The target, a HigB family toxin from a type II toxin-antitoxin system of unclassified Caldilineaceae, possibly one domain of the full protein: MDLINEPIIDRAKRKHADARDWLTNWCHEVRSSSWENPDAVRNLFPRASILPDNRVVFRVKGNRYRLIVHIDYRKGIVVAVFFGTHAEYDEFNAREA

The starting binder, a nanobody numbered sequentially along its chain rather than by an antibody scheme: DVQLVESGGGLVQAGGSLGLSCAASGTINSLNFMGWYRQAPGKQREMVATSFSDGKILYADSAKGRFTISRDNAKNTVYLQMNSLKPEDTAVYYCNYVAYRPFRPPREYWGQGTQVTVSS

A model of the two together, with the target as the first chain:
């Protein structure tokens, strides 16, 4: 898959040292994978939440952080749209129209 | 809302060049992609090139080596330079804009299209 908006991941690595190795491995898995459907994502990340409209929420370091992506399976792209703590996730989800 | 205005289409001889532009206006999301699709009569709309707001670029195989996409983020404008044009490049070219939102589905917008005709 092609990873889009990687700077959000880079900022997360700098801000949250305990997530750095997980995010590095996640980026590697994304670039080395050809996900054709949501089941392919869950095969690698069984605890990922599959949401409507091809959104996926990854749990990072147990439940400390959430990573949200949009996946276009036909184009083979993964767009990173959010990284934050569980509290930040709840706050921004409530605010977004 | 986002509005897209394409320009630069026209008639050109095979082997020639054309430049297309598309300006986006309205509510512009920071995380987006802008690109070009084309549709020949009786065919499905197909991707030509896509430029992401982070600078990543994707090309269709048919466009690689002949077409160059670029963007000006300050003007919210995307450009397609088309070189070595062939009659099979004849189509209506559509600007496409997709805005990503973390907690909502992405929004997709299309221009009205600009005709490109390549004569032999």
């Amino acid at each position: 898959m092609d990873l889009i908006n990687e700077p959000i991941i880079d900022r997360a690595k700098r801000k949250h040292a305990d997530a750095r190795d997980w995010l590095t491995n996640w980026c590697h898995e994304v670039r080395s994978s050809s996900w054709e459907n949501p089941d392919a994502v869950r095969n690698l990340f069984p605890r990922a939440s599959i949401l409507p409209d091809n959104r996926v929420v990854f749990r990072v370091k147990g439940n400390r952080y959430r990573l949200i992506v949009h996946i276009d399976y036909r184009k083979g792209i993964v767009v990173a749209v959010f990284f934050g703590t569980h509290a930040e996730y709840d706050e921004f989800n409530a605010r977004e129209a | 809302d986002v509005q897209l205005v394409e320009s630069g289409g026209g008639l050109v001889q095979a082997g020639g060049s054309l430049g297309l532009s598309c300006a986006a206006s309205g509510t512009i999301n920071s995380l987006n992609f802008m690109g070009w699709y084309r549709q020949a009569p009786g065919k499905q709309r197909e991707m030509v090139a896509t430029s992401f707001s982070d600078g990543k670029i994707l090309y269709a195989d048919s466009a690689k080596g002949r077409f160059t996409i670029s963007r000006d983020n300050a003007k919210n404008t995307v450009y397609l330079q088309m070189n070595s044009l062939k009659p099979e490049d004849t189509a209506v070219y559509y600007c496409n804009y997709v805005a990503y939102r973390p907690f909502r589905p992405p929004r997709e917008y299309w221009g009205q299209g600009t005709q490109v005709t390549v004569s032999s």

The site ran across the target's strands and onto a neighboring helix. At one end, the binder's CDR1 residue L31 and CDR2 residues F52, D54 and K56 gathered around target I4, N5, I77 and V81, while framework Y37 hydrogen-bonded to target K75. CDR3 covered the rest. Its Y100 lay against target H70 and V79, and its F103 sat among target I68, F82, Y89, F92, N93 and E96.

None of these binders was made or assayed, so every structure and binding effect here is a computed prediction. Each design was built from the best one so far, called the reference, and compared with it.

The first design, R101→K + F103→R, was predicted to weaken binding. The calculation could no longer place the binder with confidence. In the reference, CDR3's R101 had hydrogen-bonded to target H70 through its backbone, which lysine could in principle also do. Putting a charged arginine in F103's largely nonpolar surroundings was the harsher chemical change, though the pairing left the blame uncertain.

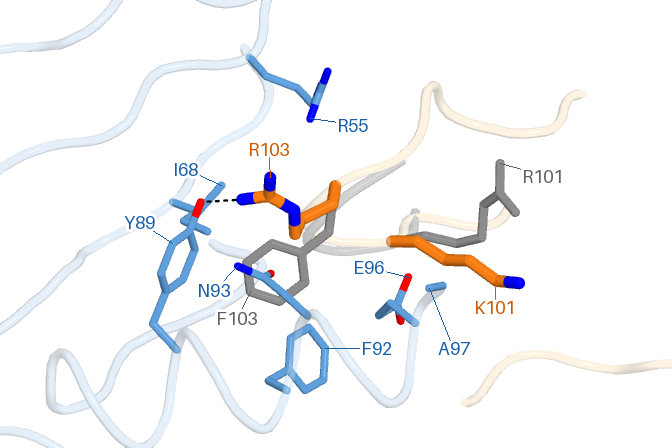
R101→K + F103→R near target R55, I68, Y89 and F92, with old side chains in gray, new ones in orange and target residues in blue. Dashes in these pictures mark polar contacts in a single prediction; the text follows the consensus of the predictions, so the two can differ.

P102→R, in CDR3, was favored by the calculation. Proline had touched target V81, F82 and E96. Arginine kept the contacts with V81 and F82 and formed a salt bridge to E96, a sensible fit for a side chain with a hydrocarbon stem and a positive tip. The far end of the interface also shifted, with binder F33 meeting target I4 and I77 and binder D54 losing its hydrogen bond to target N5. This design became the reference.

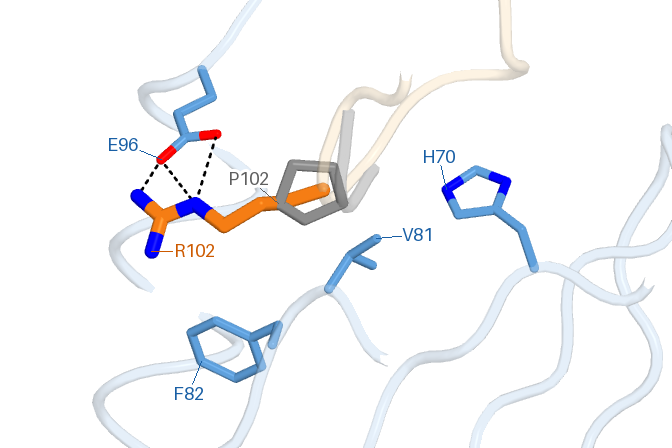
P102→R beside target V81, F82 and E96.

V98→E + P106→R was predicted to strengthen binding greatly. Of these CDR3 residues, V98 had made no lasting target contact, and P106 had only grazed target D53 and H70. Now E98 formed a salt bridge with target K75, and R106 formed one with target D72. Each also lay near a like charge, E98 by D72 and R106 by K75, but matching the target's charged pair with an opposite pair apparently outweighed that cost. Neither swap could be credited alone, and both were carried forward.

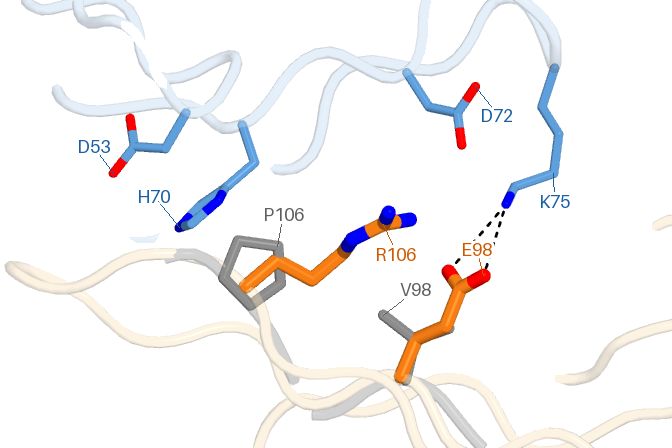
V98→E + P106→R with target D53, H70, D72 and K75.

The calculation strongly disfavored F103→I. Isoleucine still reached target F92 and N93 and made a backbone hydrogen bond to target R55, but it lost I68, F82, Y89 and E96. Next door, binder R102 lost its salt bridge. Being hydrophobic was evidently not enough here, and the short, branched side chain probably could not fill the space that the ring had occupied.

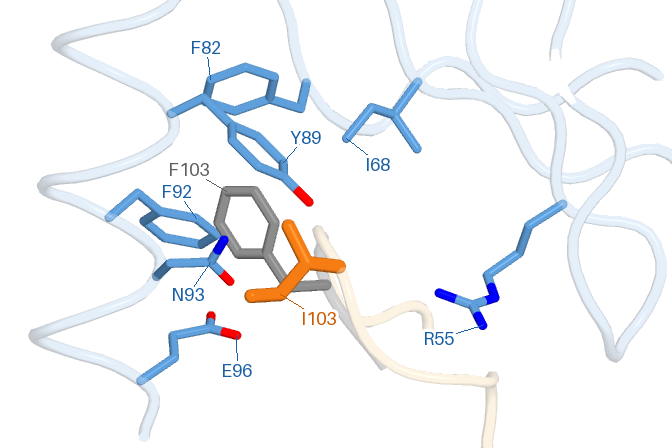
F103→I among target I68, F82, Y89, F92 and N93.

With F33→L + Y100→M, predicted binding weakened. In CDR1, F33 had rested against target I4 and I77, whereas leucine found no stable contact. In CDR3, methionine kept tyrosine's partners, target H70 and V79, although a flexible chain may cover them less well than a flat ring. Binder R104 also lost its hydrogen bond to the backbone of target E96. Either swap could have been responsible, and the reference stayed as it was.

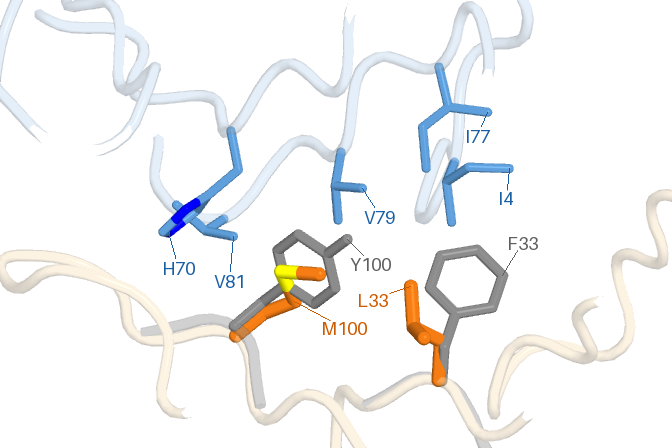
F33→L + Y100→M near target I4, H70, I77 and V79.

R102→F + P105→L brought a large predicted loss of binding. Phenylalanine touched target V81 and F92, but it gave up F82 and could not replace the salt bridge to E96. Binder F103 lost touch with target F82 as well. Further along CDR3, leucine met target D53 just as proline had. The missing charge and the disturbed neighbor were plausible causes, though removing proline may also have loosened the loop.

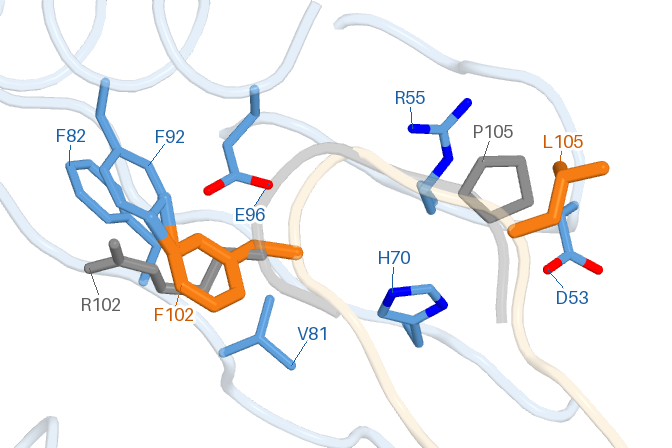
R102→F + P105→L with target D53, V81, F82, F92 and E96.

R102→K was disfavored by the calculation. Lysine preserved the positive charge and the contacts with target V81 and F82, yet the salt bridge to E96 disappeared. This single swap suggested that geometry mattered as well as charge, since arginine reaches slightly farther and offers a broad, flat group that pairs well with a carboxylate.

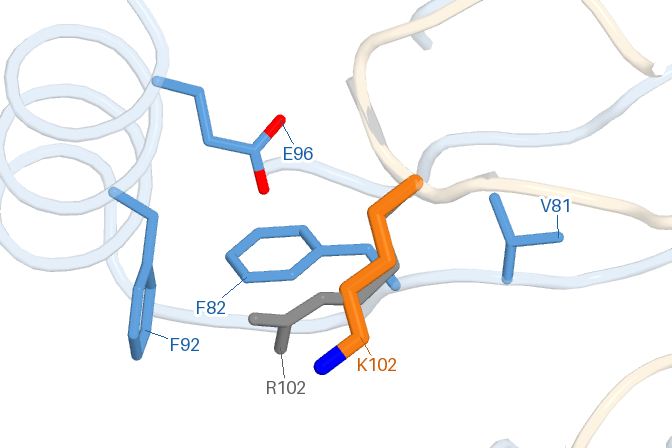
R102→K beside target V81, F82, F92 and E96.

F52→K + D54→W was predicted to weaken binding severely, and no reliable bound structure emerged. In the reference CDR2, F52 had contacted target I4, N5 and V79, while D54 had only brushed N5 and P7. The design put a charge against a mostly nonpolar patch and a bulky ring at its edge. Either might have been disruptive, but there were no new contacts to inspect.

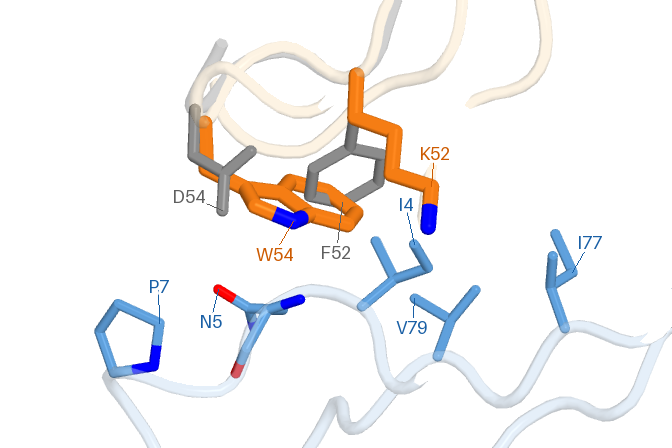
F52→K + D54→W, laid onto the reference pose, near target I4, N5, P7 and V79.

For F103→L + P105→Q, the calculation was strongly unfavorable. Leucine retained target Y89, F92, N93 and E96 and made backbone hydrogen bonds to R55 and E96, but it fell short of I68 and F82. Glutamine kept proline's contact with target D53, while the adjacent binder R106 lost its salt bridge to target D72. Incomplete filling at 103 and a shifted loop could both have contributed.

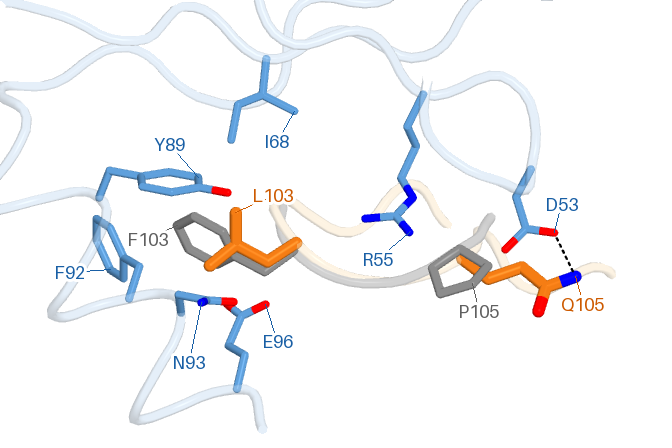
F103→L + P105→Q with target D53, R55, I68, Y89 and F92.

F52→W sharply weakened predicted binding. Tryptophan kept target I4 and V79 and exchanged N5 for I77, but binder F33 lost its contacts with both I4 and I77. Binder R104's hydrogen bond to target E96 went too, and new contacts from binder L31 and D54 did not compensate. The larger ring probably crowded this corner, displacing a neighbor from surface that was already covered.

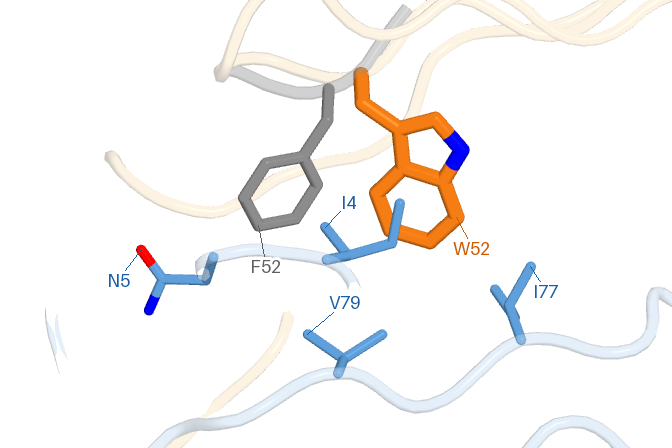
F52→W against target I4, N5, I77 and V79.

R104→N, in CDR3, was predicted to weaken binding. Asparagine maintained the hydrogen bond to the backbone of target E96 but no longer lay against A97, and binder R106 lost its salt bridge to target D72. Arginine's length may have helped seat the loop, and its charge may have suited the acidic end of the target chain.

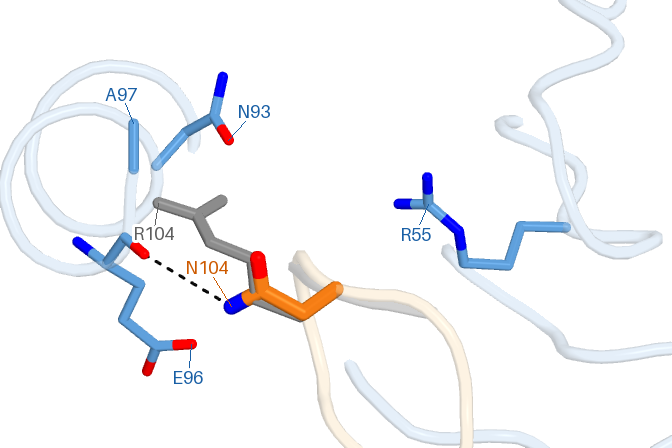
R104→N near target R55, N93, E96 and A97.

The calculation disfavored R104→I + P105→A. Isoleucine, which has no polar side-chain group, lost the hydrogen bond to target E96 and the contact with A97, and merely skimmed R55, H70 and E96. Alanine still met target D53. The visible losses were at 104, in line with the asparagine result, though a cost from replacing proline could not be excluded.

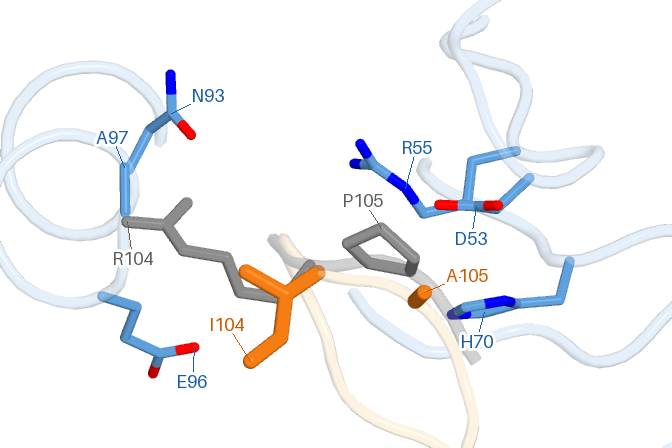
R104→I + P105→A with target D53, R55, H70, E96 and A97.

F103→N + P105→W was strongly disfavored, and the binder's position on the target became uncertain. A small polar amide had replaced the ring that spanned target I68, F82, Y89 and F92, and a bulky indole had replaced the compact proline beside target D53. The first change alone might have explained the loss, given the isoleucine result, but the two were not separated.

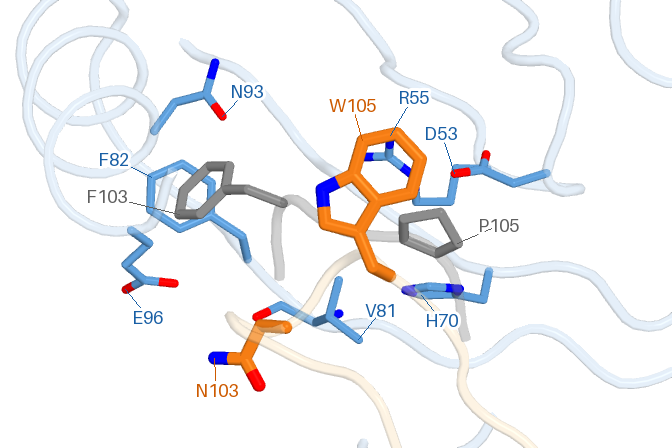
F103→N + P105→W, laid onto the reference pose, near target D53, R55, F82, N93 and E96.

F33→I + F52→S was predicted to strengthen binding. Both smaller residues still touched target I4, although position 33 gave up I77 and position 52 gave up N5 and V79. Binder L31 now met N5 and V79, and binder D54 regained its hydrogen bond to the N5 backbone. Removing two rings may have let CDR1 and CDR2 settle more comfortably. The contacts did not fully explain the gain, however, since the same new ones had appeared with F52→W and binder R106 lost its bridge to target D72. Both swaps entered the reference.

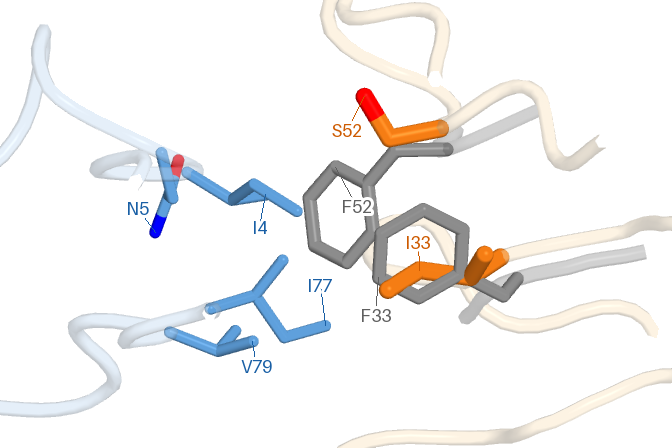
F33→I + F52→S near target I4, N5, I77 and V79.

With T50→H + F103→L, the calculation pointed to weaker binding. In CDR2, T50 had hardly reached target K75, whereas histidine hydrogen-bonded to it and also contacted I77. Binder R106 recovered its salt bridge as well. Against these gains, leucine at 103 lost target F82 and Y89, binder R102 lost its bridge to E96, and binder L58 left target D2. Any benefit from histidine may have been masked by the loss of the ring.

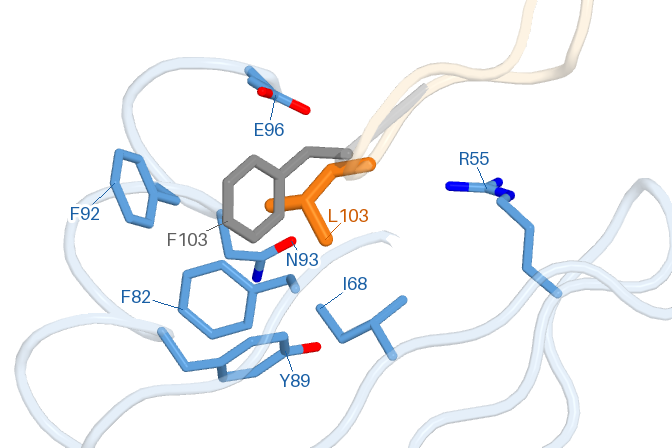
F103→L among target I68, F82, Y89, F92 and E96.

S52→V + F103→R was predicted to weaken binding greatly. Valine touched target I4 as serine had. Arginine kept only F92 of phenylalanine's partners and lay against target R95, bringing two positive charges together. Binder R101 lost its backbone hydrogen bond to target H70, and binder R102 came away from V81 and F82. With the damage concentrated in CDR3, the swap at 103 was the likelier cause.

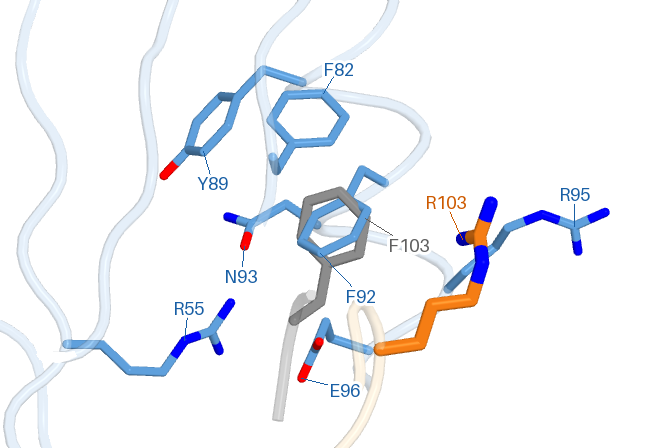
F103→R with target F82, Y89, F92, R95 and E96.

The best design overall combined F33→I, F52→S, V98→E, P102→R and P106→R. It had a confidently modelled interface and was predicted to bind far more strongly than the starting nanobody.

Its sequence: DVQLVESGGGLVQAGGSLGLSCAASGTINSLNIMGWYRQAPGKQREMVATSSSDGKILYADSAKGRFTISRDNAKNTVYLQMNSLKPEDTAVYYCNYEAYRRFRPRREYWGQGTQVTVSS

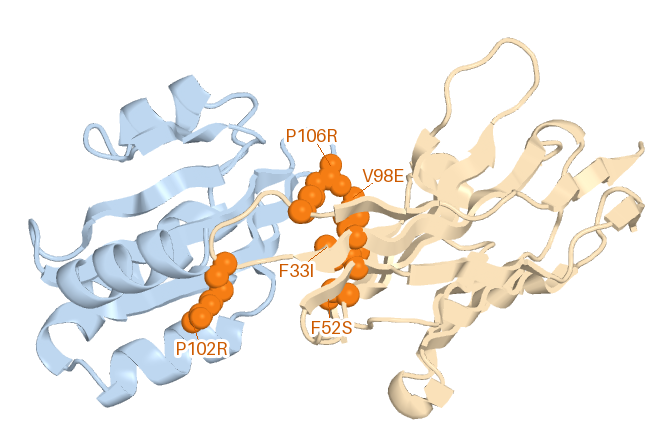
The whole final complex, with the target in pale blue, the binder in pale orange and the side chains that differ from the start as orange spheres.

Against this target, the predictions favor an interface carried by CDR3, with phenylalanine at binder position 103 filling the space among target I68, F82, Y89 and F92. Every design that replaced it, whether with an aliphatic, polar or charged residue, was disfavored. They favor arginine on both sides of it, at 102 to cross target V81 and F82 and pair with E96, and at 104 to engage target E96 and A97. Y100 and P105 stayed throughout, though neither was varied alone.

The calculation also favors E98 and R106 together near the target's charged D72 and K75. In the final model, E98 held its salt bridge to K75, while R106 made a backbone hydrogen bond to target D53, so its bridge to D72 appeared dispensable. Around target I4, the preferred combination was the compact I33 and S52, with binder L31 and D54 meeting target N5. The predictions argue against extra bulk at 52, lysine in place of arginine at 102, a shorter neutral residue at 104 and, above all, giving up the ring at 103.